# Substitutions in a minibinder against an archaeal TrmB-domain protein

The target is an archaeal protein containing the N-terminal domain of the transcription regulator TrmB.

Target sequence: MRKGGAFCETYGKSIRNTVLEYLLENQALDFAVGDMAREVKISRPKAYEIIGELEKKGFVAKSRIIGKTQLYLLNKTNPRAKLLMKSFKECLRLVAEEHLDNHAHSAVQSSRAGLAYAKSI

Starting binder: SKEDEERLAELAEILEAQFSDYIALVKKIRAAGKLTEAQKQGLERQRAKFLEKLAEFESIAARVGSDKADDDVHKFKYYVYNMDYLAEELQQ

Modelled complex:
């Protein structure tokens, strides 16, 4: 499994949460299950199992077929999928606020040195 | 290759510094309490510089294919998500 992002940092790293995080990160586009499995570094059988469960629950839907490959997308009209999307946005907010906090006084001094170097090239 | 891994390390340092610069700019704008058109354009320019370096990083990471390179791509994409969240917040 790949290193978790904002969703997995909040809700824990599991294969299921890693797949949900992928869906939330890529909500603008449909995807092939094989491509998702490769990106998040899980087995293809496990990826198909989880996507099948999510489709049964209405979180994802089949979109189109390209060649022999069935594509899927997050079902943005499902009320529980909408709750996940809102939660993901809050996860992003928490990470963004951490970056603001972590770039406090000492980071400003380091940034000034780095900024001066960057401007000189 | 060894050259590719060295370039990834160099690009990672650049991307971290550019993200830090973006965060510093956001903090300045928050402290000022308003977002001018010049500041908005400055944020967009910093984001574009970041995306340029990220595109090069992604291209090299695809050749290298290591777990660390892939994890770094994911991290830097999150920096873009963070920049976009912060920019949207400043406009409210």
């Amino acid at each position: 499994m790949r290193k978790g992002g904002a969703f997995c940092e909040t809700y824990g790293k599991s294969i299921r949460n890693t797949v949900l995080e992928y869906l939330l990160e890529n909500q603008a586009l449909d995807f092939a299950v094989g491509d998702m499995a490769r990106e998040v570094k899980i087995s293809r059988p496990k990826a198909y199992e989880i996507i099948g469960e999510l489709e049964k629950k209405g979180f994802v839907a089949k979109s189109r077929i390209i060649g022999k490959t069935q594509l899927y997308l997050l079902n943005k009209t499902n009320p529980r999928a909408k709750l996940l999307m809102k939660s993901f946005k809050e996860c992003l907010r928490l990470v963004a606020e951490e970056h603001l906090d972590n770039h406090a006084h000492s980071a400003v001094q380091s940034s000034r040195a780095g900024l001066a170097y960057a401007k000189s090239i | 290759s060894k050259e590719d891994e060295e370039r990834l390390a160099e690009l990672a340092e650049i991307l971290e510094a550019q993200f830090s610069d973006y965060i510093a700019l956001v903090k300045k704008i928050r402290a000022a309490g308003k977002l001018t058109e010049a500041q908005k354009q400055g944020l967009e320019r910093q984001r574009a510089k970041f995306l340029e370096k990220l595109a090069e990083f992604e291209s090299i990471a695809a050749r290298v294919g290591s777990d660390k390179a892939d994890d770094d791509v994911h991290k830097f994409k999150y920096y873009v998500y963070n920049m976009d969240y912060l920019a949207e917040e400043l406009q409210q």

All structures and binding effects described here are computed, not measured in a laboratory.

## 1. Position 71

Binder D71 touches target K3 and hydrogen-bonds to its backbone. Is complex formation favoured or disfavoured by D to E at position 71?

Neither; predicted binding is about the same. The longer acid still touches target K3 but loses the hydrogen bond, which seems dispensable. The starting binder remains the current lead.

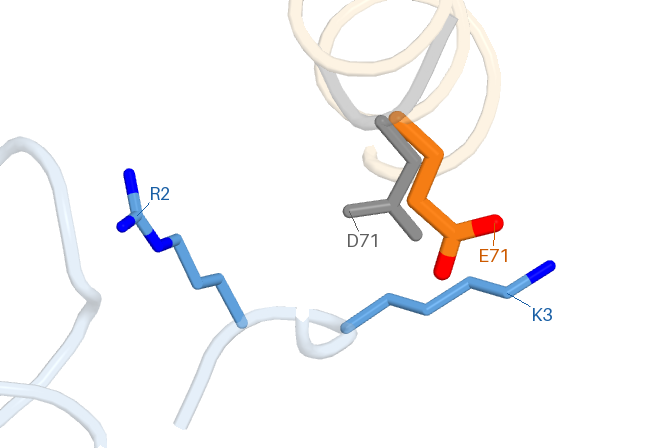
D to E at position 71, with the old side chain gray, the new one orange, and target R2 and K3 blue. These views use one predicted model apiece and draw its polar contacts as dashes; the text follows the consensus of the predictions, so the two can differ.

## 2. Position 78

Binder Y78 lies against target G5, A6, E25 and L92, hydrogen-bonding to E25 and the A6 backbone. Does Y to F at position 78 damage the interface?

Yes, predicted binding suffers, and the substitution is dropped. This variant cannot be placed reliably on the target, so no contacts explain the loss.

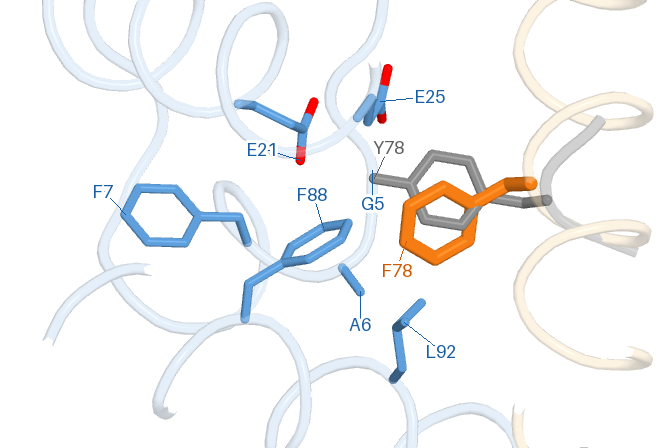
Y to F at position 78, with target G5, A6, E25 and L92.

## 3. Position 70

Binder D70 forms a salt bridge with target K41. What is the effect of D to V at position 70?

Neutral: computed binding hardly changes. Valine still touches target K41, and binder D71 takes over the salt bridge, perhaps compensating. The current lead keeps D70.

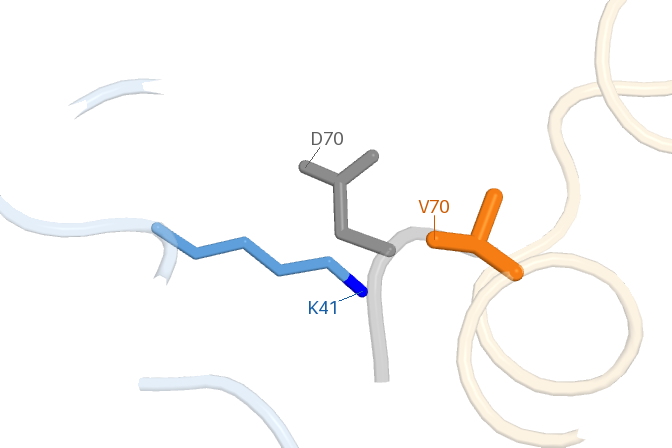
D to V at position 70, with target K41.

## 4. Position 52

Binder E52, on helix 2, makes no lasting target contact. Does E to S at position 52 favour or disfavour the complex?

Neither, by prediction. Serine also stays clear of the target, which probably explains why. E52 stays.

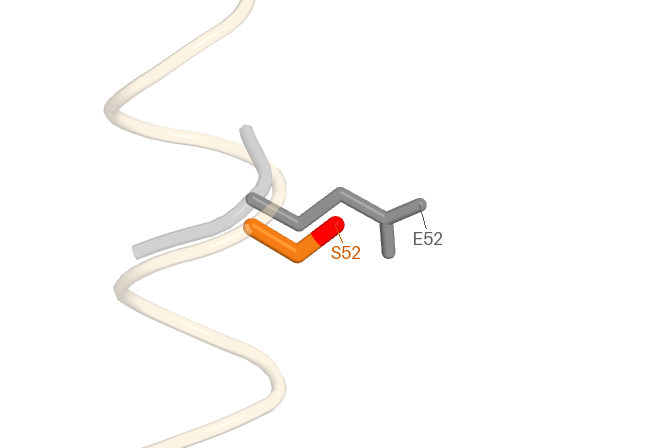
E to S at position 52, with no target residue nearby.

## 5. Position 81

Binder Y81, on helix 3, rests against target E25 and L92. Does Y to L at position 81 harm the interface?

No, predicted binding benefits greatly, and this variant becomes the current lead. Leucine keeps both contacts, while binder Y78 gains a hydrogen bond to target E21 and contact with target F88, and binder Y85 reaches target A96. The smaller hydrophobic side chain may let its neighbours settle closer.

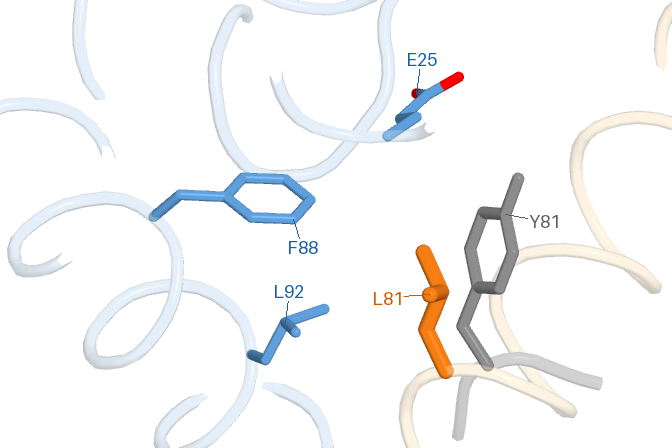
Y to L at position 81, with target E25, F88 and L92.

## 6. Position 30

In the current lead, R30 on helix 1 only grazes target E97 and L100. How does R to H at position 30 affect binding?

Very unfavourably: modelled binding falls sharply, so R30 stays. Histidine makes no stable target contact, the binder shifts, and its Y78 loses hydrogen bonds to target A6 and E25. Arginine's reach and positive charge near target E97 may help position the binder.

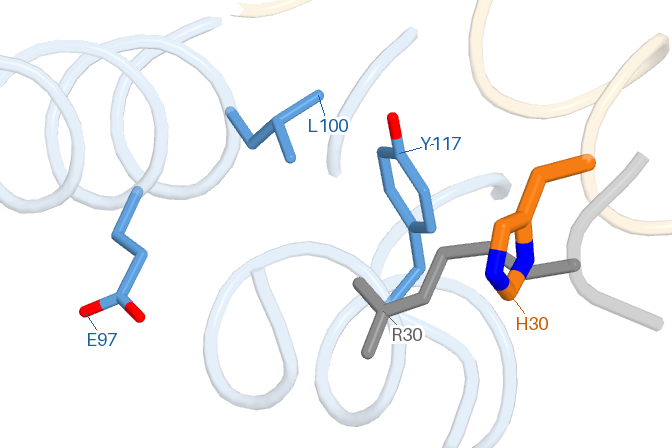
R to H at position 30, with target E97 and L100.

## 7. Position 78

Binder Y78 now touches target G5, F88 and L92 and hydrogen-bonds to target A6, E21 and E25. Is complex formation favoured or disfavoured by Y to L at position 78?

Neither; the prediction is similar, and the current lead stands. Leucine touches target G5, A6, E25 and L92 without those bonds. The binder shifts, and new contacts, including a hydrogen bond from its E16 to target H99, may offset the losses.

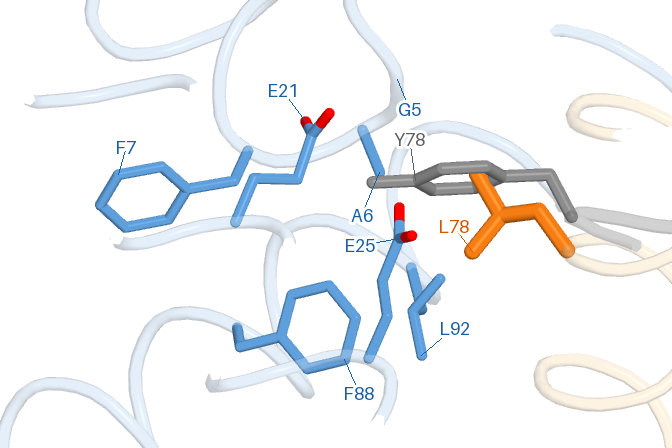
Y to L at position 78, with target A6, E21, E25 and L92.

## 8. Position 20

Binder S20, on helix 1, brushes target H103. Would S to N at position 20 weaken the interface?

No, binding is expected to hold. Asparagine lies against target H103 and adds a backbone hydrogen bond, apparently worth little. S20 is retained.

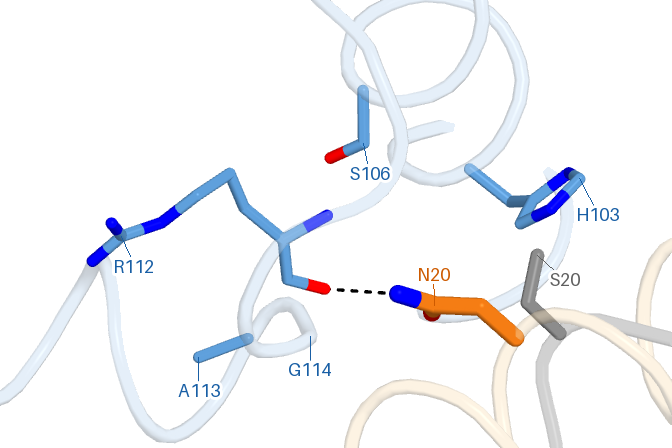
S to N at position 20, with target H103 and S106.

## 9. Position 8

Binder L8, early in helix 1, has no consistent target partner. What does L to M at position 8 do to binding?

Little: predicted binding is essentially unaltered, so L8 stays. Methionine finds no partner either, and a new contact between binder K27 and target A104 brings no evident benefit.

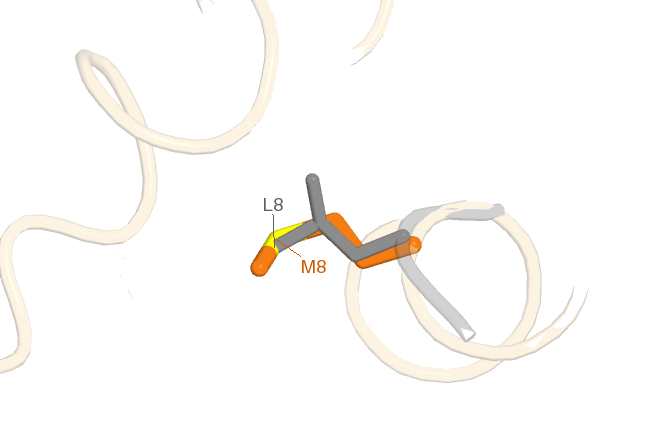
L to M at position 8, with no target residue nearby.

## 10. Position 74

Binder H74, on helix 3, touches target R2 and hydrogen-bonds to target E25 and the K3 backbone. Does H to R at position 74 favour or disfavour the complex?

The prediction strongly disfavours it, so H74 stays. Arginine forms salt bridges with target E21 and E25 but brings positive charge beside target R2. The binder shifts, and its D67 loses the salt bridge to target K41. Repulsion and displacement probably outweigh the new attractions.

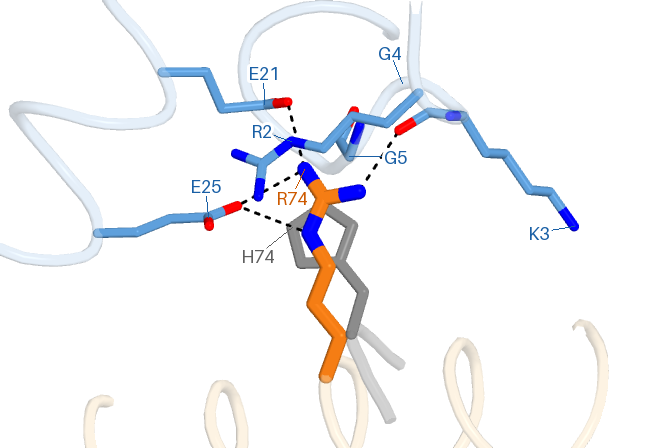
H to R at position 74, with target R2, K3, E21 and E25.

## 11. Position 78

Binder Y78 still spans the target from G5 and A6 to E21, E25, F88 and L92. Does Y to E at position 78 damage the interface?

No, predicted binding improves, and E78 joins L81 in the current lead. Glutamate touches target G5, A6 and E25 and keeps the A6 backbone hydrogen bond, despite sitting near the target acids E21 and E25. The binder shifts, making new helix 1 contacts with target A96, H99 and H103. A slimmer hydrogen-bond acceptor may fit better here, though the contacts leave the cause uncertain.

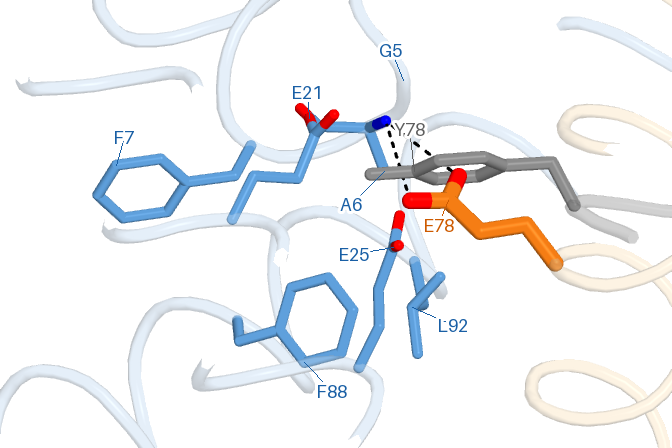
Y to E at position 78, with target G5, A6, E21 and E25.

## 12. Position 5

Binder E5 touches I121, the target's last residue. What is the effect of E to R at position 5?

Neutral: computed binding is much the same, and E5 stays. Arginine keeps the contact, and nearby binder residues reach target Y117, A118 and I121. This end of the target seems to contribute little.

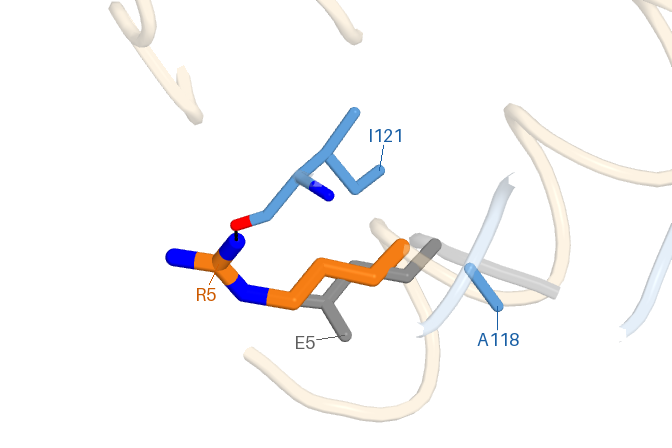
E to R at position 5, with target A118 and I121.

## 13. Position 72

Binder D72, on helix 3, only skims target Y117. Is complex formation favoured or disfavoured by D to Q at position 72?

Neither, according to the prediction. Glutamine has no steady partner, but there is probably little to lose. The current lead is unchanged.

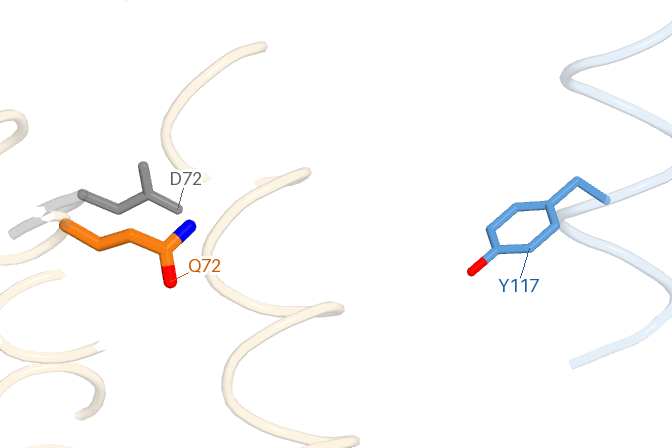
D to Q at position 72, with target Y117.

## 14. Position 68

Binder K68 leans on target Y117 and S120. Does K to R at position 68 hurt the interface?

No, modelled binding holds. Arginine loses both contacts, again suggesting that the target's tail matters little. K68 stays.

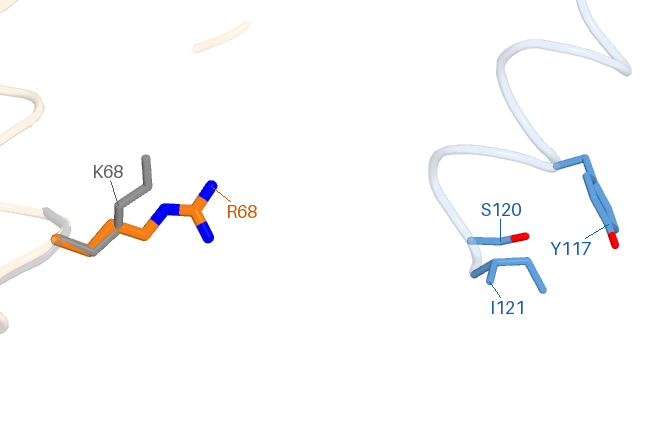
K to R at position 68, with target Y117, S120 and I121.

## 15. Position 78

Binder E78 hydrogen-bonds to the target's A6 backbone, close to target E21 and E25. How does E to Q at position 78 affect binding?

The predicted effect is neutral, so E78 stays. Glutamine keeps that bond and removes the like-charge pairing, while contacts elsewhere are both gained and lost. Negative charge itself appears unnecessary here.

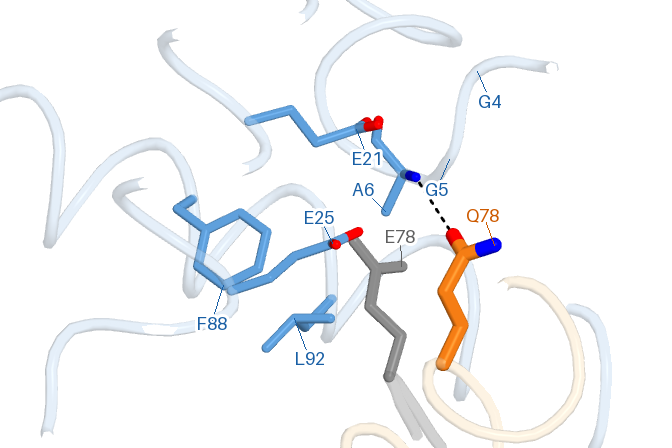
E to Q at position 78, with target G5, A6, E21 and E25.

## 16. Position 82

Binder N82, on helix 3, now touches target L92 and hydrogen-bonds to its backbone. Does N to L at position 82 favour or disfavour the complex?

The prediction favours it, and this variant becomes the current lead. Leucine nestles against target L92, V95 and A96, a nonpolar patch that probably suits it better than an amide. The binder shifts, its K27 hydrogen-bonding to the target's L100 backbone and its R30 forming a salt bridge with target E97.

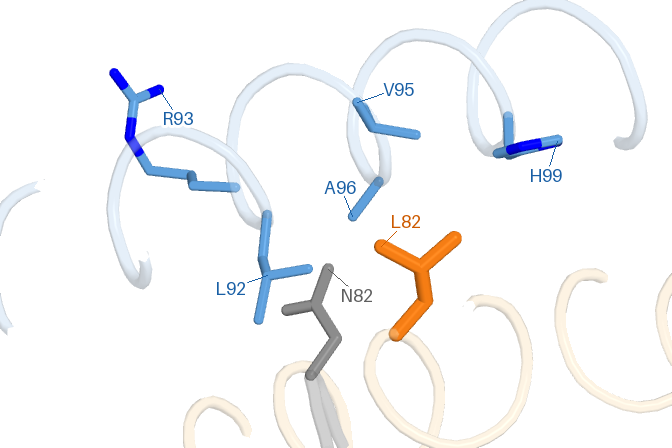
N to L at position 82, with target L92, V95 and A96.

## What this target wants

The best design overall carries Y to E at position 78, Y to L at position 81 and N to L at position 82. Its interface is modelled with confidence, and its predicted binding is far better than the starting binder's.

Final sequence: SKEDEERLAELAEILEAQFSDYIALVKKIRAAGKLTEAQKQGLERQRAKFLEKLAEFESIAARVGSDKADDDVHKFKEYVLLMDYLAEELQQ

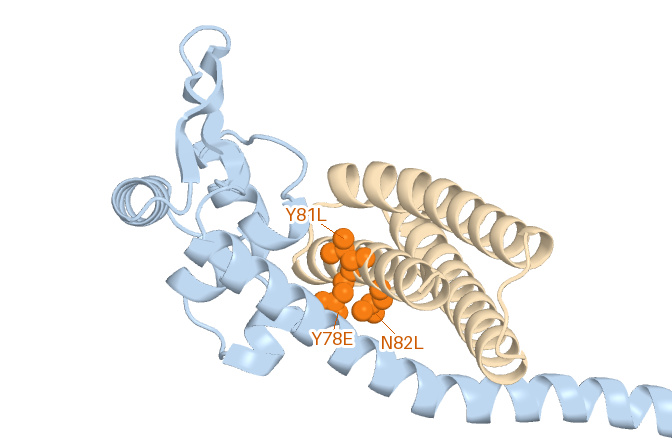
The final complex, with the target pale blue, the binder pale orange and the substituted side chains as orange spheres.

Binder helix 3 carries most of the interface. The predictions favour leucine at positions 81 and 82, against the hydrophobic surface around target L92. At position 78 they favour glutamate or glutamine, flexible side chains that hydrogen-bond to the target's A6 backbone. Binder helix 1 adds F19, I23 and K27 around target H99 and L100, though alternatives there are untested.

The predictions also favour keeping binder H74 between target R2 and E25, and binder R30 near target E97. They argue against arginine at 74, histidine at 30 and phenylalanine at 78. The substitutions tried away from the interface, or facing the target's tail, offer no predicted gain.